Q: A lone glutamate, the only acidic residue in the site, sits beside a nonpolar patch on an AraC family transcriptional regulator from Pseudomonas. What does a 65-residue minibinder need to fit there?

The target, possibly one domain of the protein: MAQPAAAPGTLCPQREKRVRQLILANLSGPLEVTELARACDLSRSHFSRAFKRTIGVAPQEWIRQQRIKQAKVLISITALSLTQISQECGFCDQAHFCHLFSRSEGINPMTWRRLQLRYRDHLRAVQRAIVNCNGTVIKNSAS

The starting binder: PTVFERYALAMRQLYDAYMAQYPGDEEVRRVYQELLAEMKANAKSERAVREIFRAFLRLLNAKLN

Here is the predicted structure of the unmutated complex.
Amino acid sequence: MAQPAAAPGTLCPQREKRVRQLILANLSGPLEVTELARACDLSRSHFSRAFKRTIGVAPQEWIRQQRIKQAKVLISITALSLTQISQECGFCDQAHFCHLFSRSEGINPMTWRRLQLRYRDHLRAVQRAIVNCNGTVIKNSAS
Amino acid sequence: PTVFERYALAMRQLYDAYMAQYPGDEEVRRVYQELLAEMKANAKSERAVREIFRAFLRLLNAKLN
């Protein structure tokens, strides 16, 4: 039985999966749209149009969104500096990273980090209050 | 703190967060242990430390996406 064709002008499911995986595996380094197109056996212009119809945004914009998403994870989870986070997320320098992060999130990444730490402190205080109401001694194992 | 100390801590923090959600994922546990050992063996090479950290990020991205 023949498989259904992909909608016209889109990436087929195999190409979509391949390009998503390539981008996500390489966020820390350079990502050239021409190289992504080559991985899909498409010209750059054809790839960019097909990517946008499939994903909803241009390849460069989607890459930027994924880099900001990874930065938010690193800010929330790790103690890496903003310089280190910008490097690990593939931004050319910290100033550029801070600018793009602020446009995306509405506040700079240092403020964003501080708010994330206060949110964690609030959750710990609530959880401690719940356990104390139940008469259980809290083991605080925060690292 | 050294470059090694910063990235080893960051990798541990990511590992702990992942394992809190997926405690039975033996592949991530094994790979983390191997990457940490490799990072220790190359602690004086900033490039190697960062590349090993990035290998762990790639694994987690593959698991979560």

A: Structures and outcomes alike come from computer prediction, with nothing measured in a lab. The glutamate is the target's E88, and the patch includes its L74, I77 and L80. The binder meets them with helices 1 and 3. Every edit is made in the binder, and each candidate is compared with the best design so far, the incumbent.

Q: What does N61H do in helix 3?

A: It is predicted to be harmless. The asparagine hydrogen-bonds to the target's Q70 and L24 backbone. Histidine keeps the Q70 bond and simply rests against L24. With no gain, the starting design remains the incumbent.

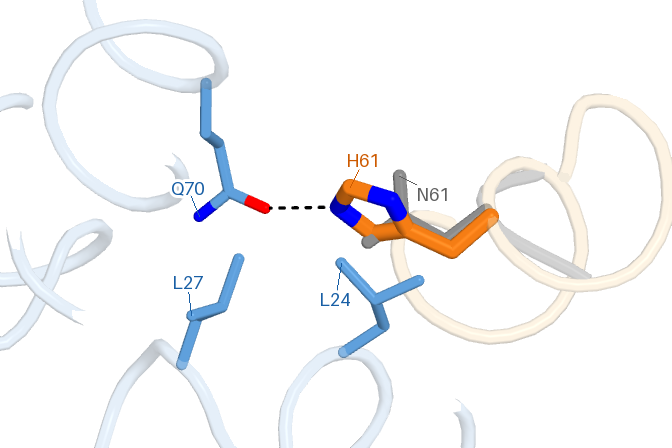
N61H beside the target's L24, L27 and Q70, with the old side chain in gray, the new in orange and target residues in blue. Here and below, any dashes link polar atoms that lie close in one sampled model; only those that persist from model to model count as bonds in the text.

Q: And N61V?

A: This too is predicted to be harmless. Valine gives up both hydrogen bonds but touches the target's L24, while the binder's L57 settles against Q70. Either the bonds matter little or packing compensates.

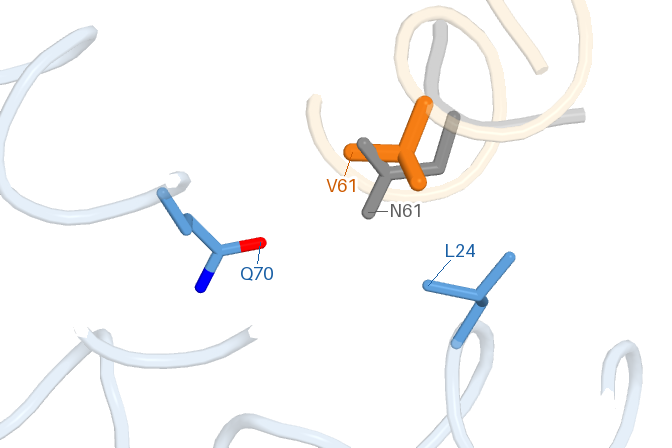
N61V with the target's L24 and Q70.

Q: What about L14Q in helix 1?

A: It is predicted to be very harmful. Leucine nestles among the target's L74, I77 and T78. The candidate has no reliable modelled placement, so its contacts are unknown, but a polar amide probably suits this greasy patch poorly.

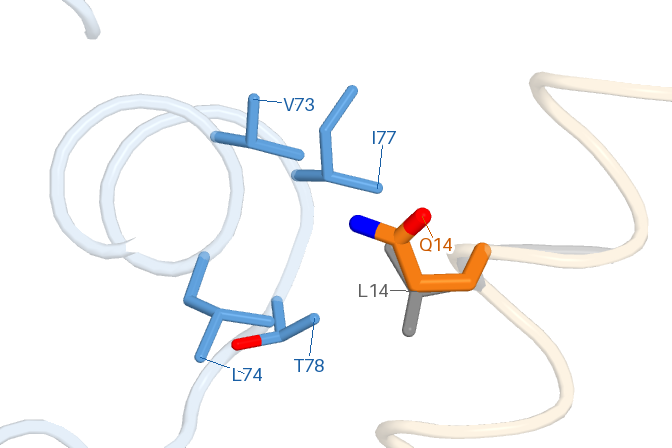
L14Q, laid onto the earlier design's pose, with the target's V73, L74, I77 and T78.

Q: How does L57F fare in helix 3?

A: The edit is predicted to be harmful. Leucine only grazes the target's S28, Q70 and L74, whereas phenylalanine presses against Q70, V73 and L74. The extra contact doesn't explain the loss, though a rigid ring may fit awkwardly.

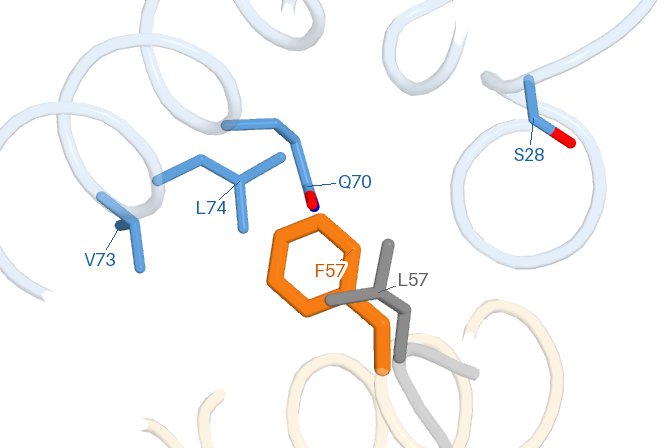
L57F among the target's S28, Q70, V73 and L74.

Q: And L57M?

A: Methionine is predicted to be harmless. It lies against the target's Q70 and L74, perhaps accommodated because it is nonpolar and flexible. Closer contact again earns nothing, so leucine stays.

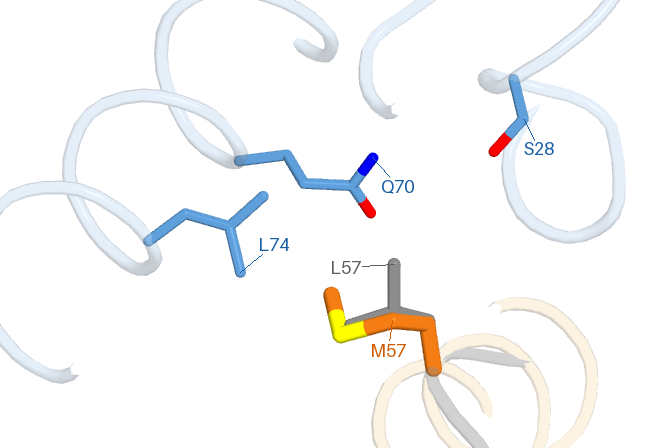
L57M near the target's S28, Q70 and L74.

Q: What happens with R6Q in helix 1?

A: It is predicted to be helpful. Arginine merely brushes the target's L80 and Q84, while glutamine hydrogen-bonds to Q84. Amides can both donate and accept such bonds, and this pairing plausibly explains the gain. The candidate becomes the incumbent.

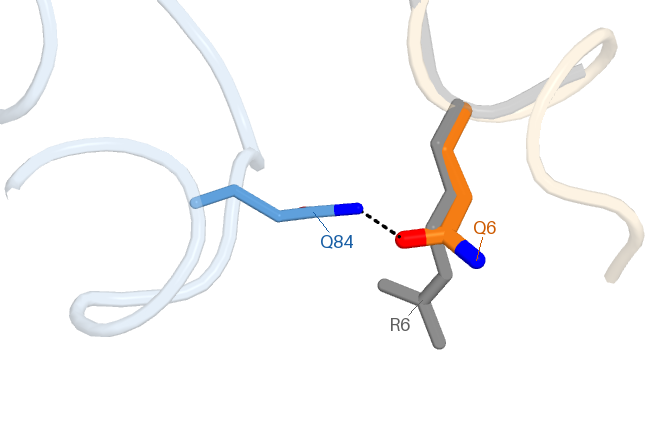
R6Q with the target's Q84.

Q: Then Q6Y?

A: Tyrosine is predicted to be very harmful. The bond to the target's Q84 disappears, leaving faint contact with L80 and Q84. Arginine lacked that bond too, so the ring's bulk may add to the cost.

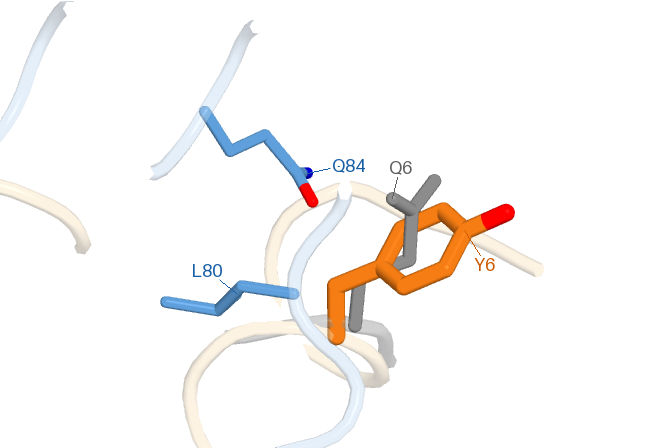
Q6Y beside the target's L80 and Q84.

Q: What does V31T do in helix 2?

A: This edit is predicted to be helpful, and it joins R6Q in the incumbent. Neither valine nor the similarly shaped, more polar threonine keeps in contact with the target, so the contacts offer no explanation.

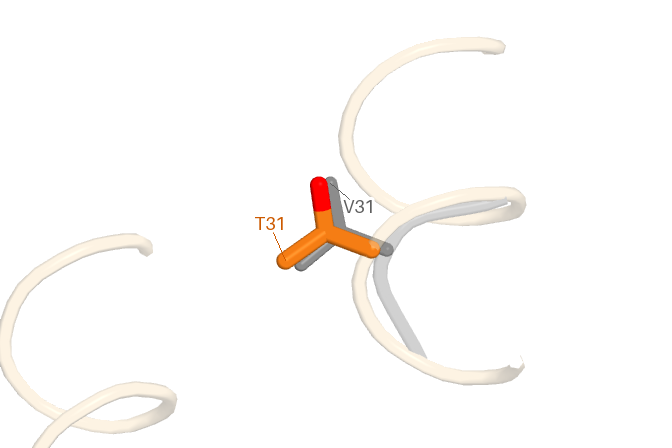
V31T, with no target residue close enough to be drawn.

Q: How about Y7R in helix 1?

A: It is predicted to be very harmful. Tyrosine lies against the target's L80, Q84 and E88 and hydrogen-bonds to E88. Arginine forms a salt bridge with E88 and still touches L80, but loses Q84. Charge pairing apparently cannot replace the ring's broad face.

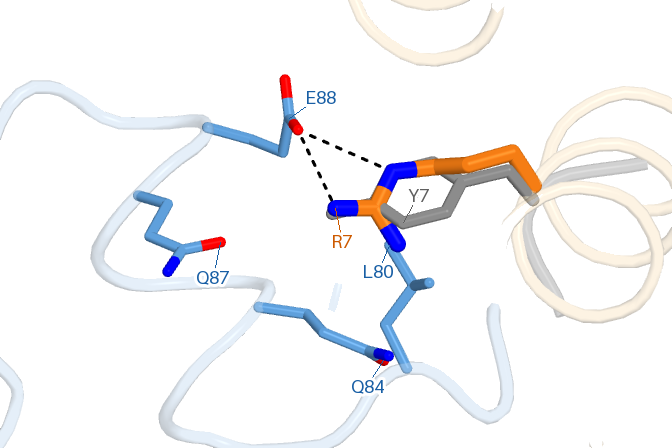
Y7R with the target's L80, Q84, Q87 and E88.

Q: What does N61H do in the present incumbent?

A: Once more it is predicted to be harmless. Histidine holds the bond to the target's Q70 and trades the L24 backbone bond for packing. Asparagine stays.

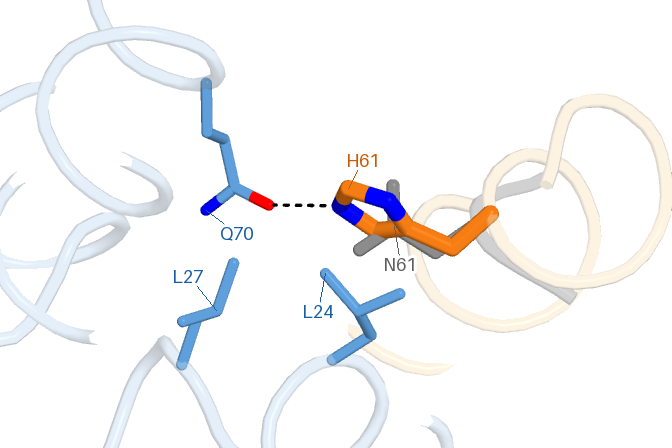
N61H near the target's L24, L27 and Q70.

Q: And R50V in helix 3?

A: Valine is predicted to be harmful. R50 forms a salt bridge with the target's E88 in the starting design, but only skims Q87 and E88 in the incumbent. Valine skims just E88. Such faint contacts explain little; losing positive charge near E88, or valine's weaker helix preference, may matter.

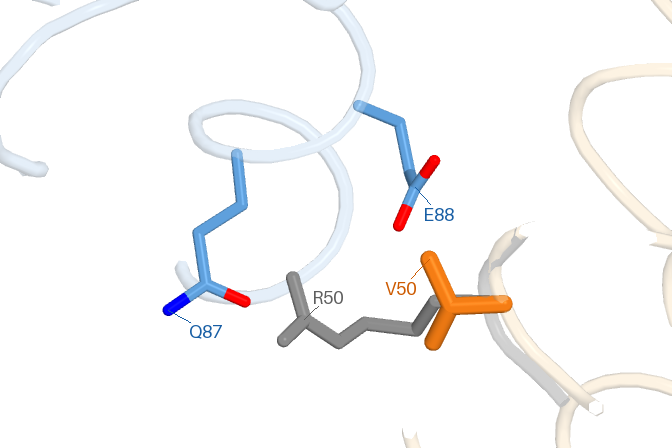
R50V beside the target's Q87 and E88.

Q: What about Y7K?

A: It is predicted to be very harmful. Lysine makes a salt bridge with the target's E88 but loses tyrosine's packing against L80, Q84 and E88. A new hydrogen bond from the binder's N65 to the target's K69 doesn't rescue it. As with arginine, the missing ring seems the likely cause.

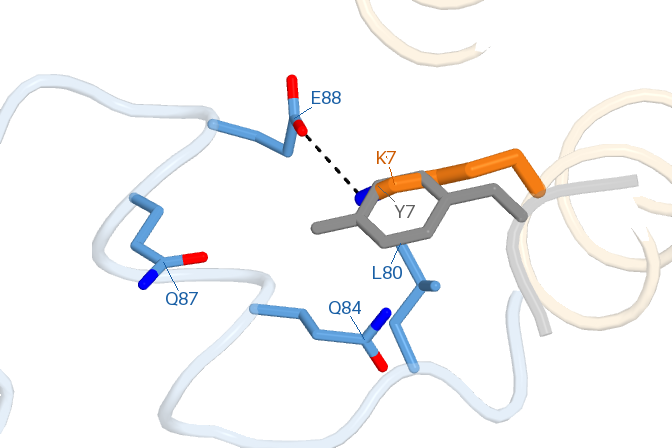
Y7K with the target's L80, Q84, Q87 and E88.

Q: How does L57H do?

A: Histidine here is predicted to be very harmful. Leucine's light touches give way to packing against the target's L74, and the binder's N61 loses its bond to the L24 backbone. That bond was dispensable in other candidates, so a polar ring beside nonpolar L74 is the likelier problem.

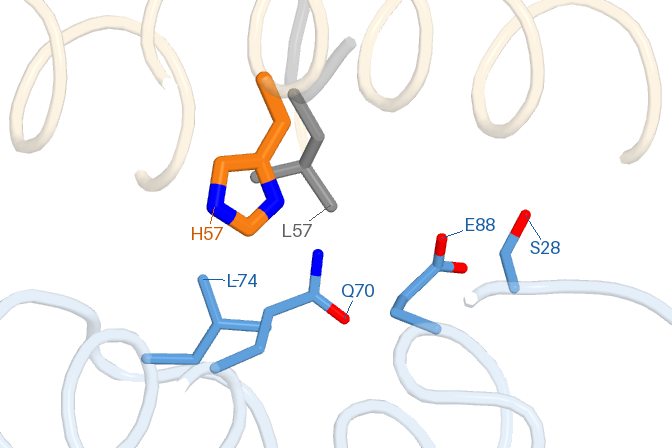
L57H among the target's S28, Q70, L74 and E88.

Q: What comes of I52T in helix 3?

A: It is predicted to be helpful, and is carried forward with R6Q/V31T. Neither side chain has lasting contact with the target. An effect on the binder's own helix packing is conceivable, but the contacts don't say.

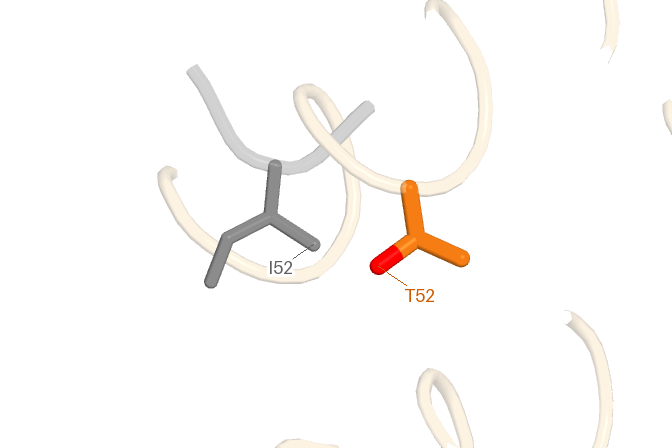
I52T, with no target residue near enough to show.

Q: And N65Q, at the binder's tail?

A: The longer amide is predicted to be harmless. Both residues lean on the target's L24, so the added length seems to offer nothing, and the incumbent stands.

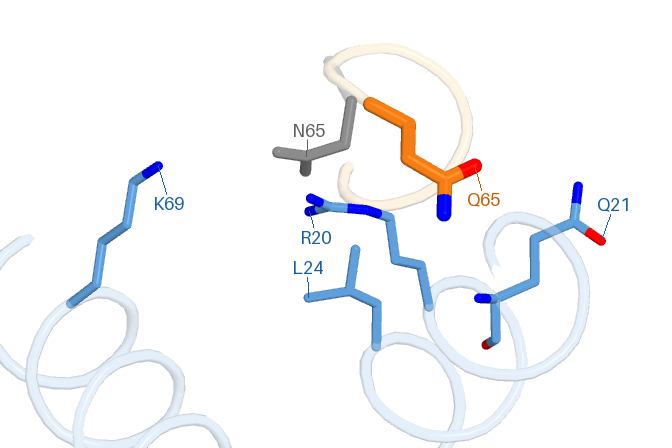
N65Q near the target's R20, Q21, L24 and K69.

Q: What does L14Q do in this incumbent?

A: Again it is predicted to be very harmful. Glutamine still touches the target's T78 but loses leucine's contact with L74 and I77, supporting the idea that this spot needs a nonpolar side chain.

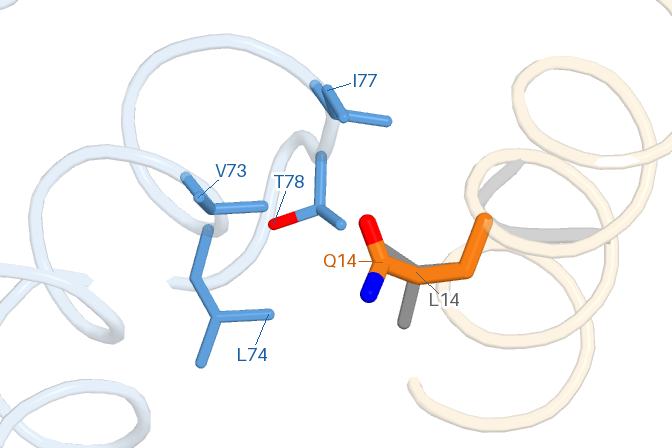
L14Q with the target's V73, L74, I77 and T78.

Q: How about A17M in helix 1?

A: That edit is predicted to be harmless. Alanine and methionine both rest on the target's I77. There appears to be spare room but no reward for filling it, so alanine remains.

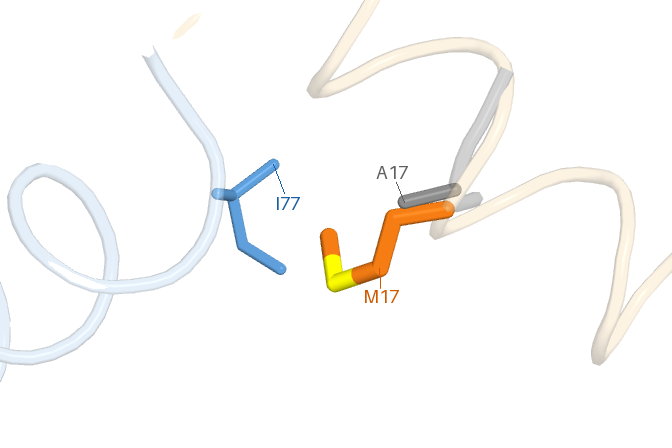
A17M beside the target's I77.

Q: And F53L in helix 3?

A: Leucine is predicted to be harmful. Phenylalanine sits against the target's L80 and E88, which the smaller side chain hardly reaches. Nonpolar character alone seems insufficient without the ring's size.

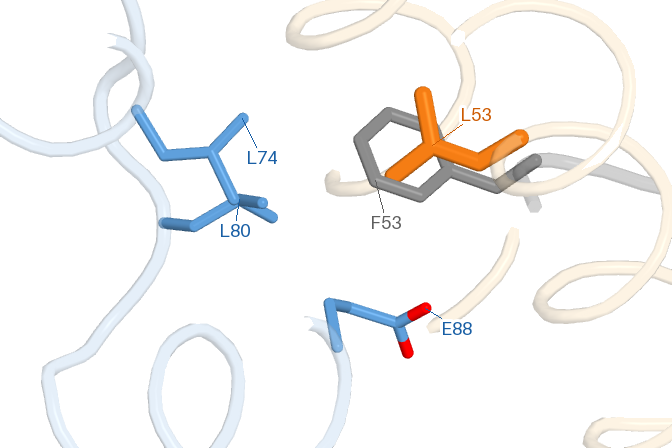
F53L with the target's L74, L80 and E88.

Q: Which design is best overall?

A: The one carrying R6Q/V31T/I52T. It is predicted to be far better than the start, with a confidently modelled interface.

Its sequence: PTVFEQYALAMRQLYDAYMAQYPGDEEVRRTYQELLAEMKANAKSERAVRETFRAFLRLLNAKLN

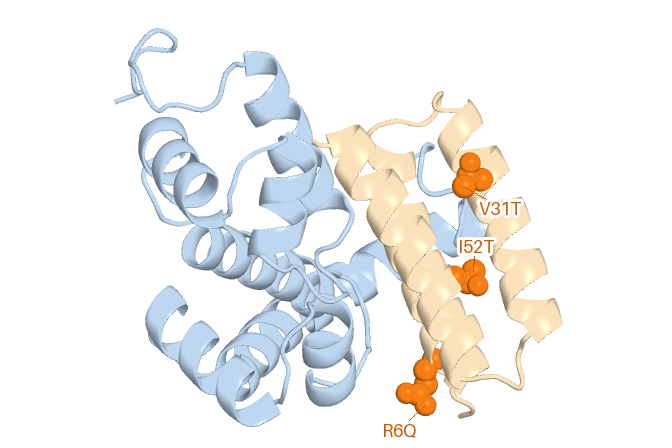
The final complex, with the target in pale blue, the binder in pale orange and the side chains changed from the start as orange spheres.

Q: What does this target want from a binder?

A: The predictions favor a nonpolar leucine at binder position 14 against the target's L74, I77 and T78, and aromatic Y7 and F53 against its L80 and E88. Glutamine at 6 pairs with the target's Q84, and arginine is preferred to valine at 50. Position 57 takes leucine or methionine. Threonine is favored at 31 and 52 for reasons the contacts don't reveal, while 17, 61 and 65 tolerate the edits tried.

The binder's A10, Q13, R54 and R58 also line the modelled interface, with R54 forming a salt bridge to E88, but their importance is untested.

The predictions argue against glutamine at 14, tyrosine at 6, rings at 57, shrinking F53 to leucine, and trading Y7's ring for a positive charge, even one that pairs with the target's E88.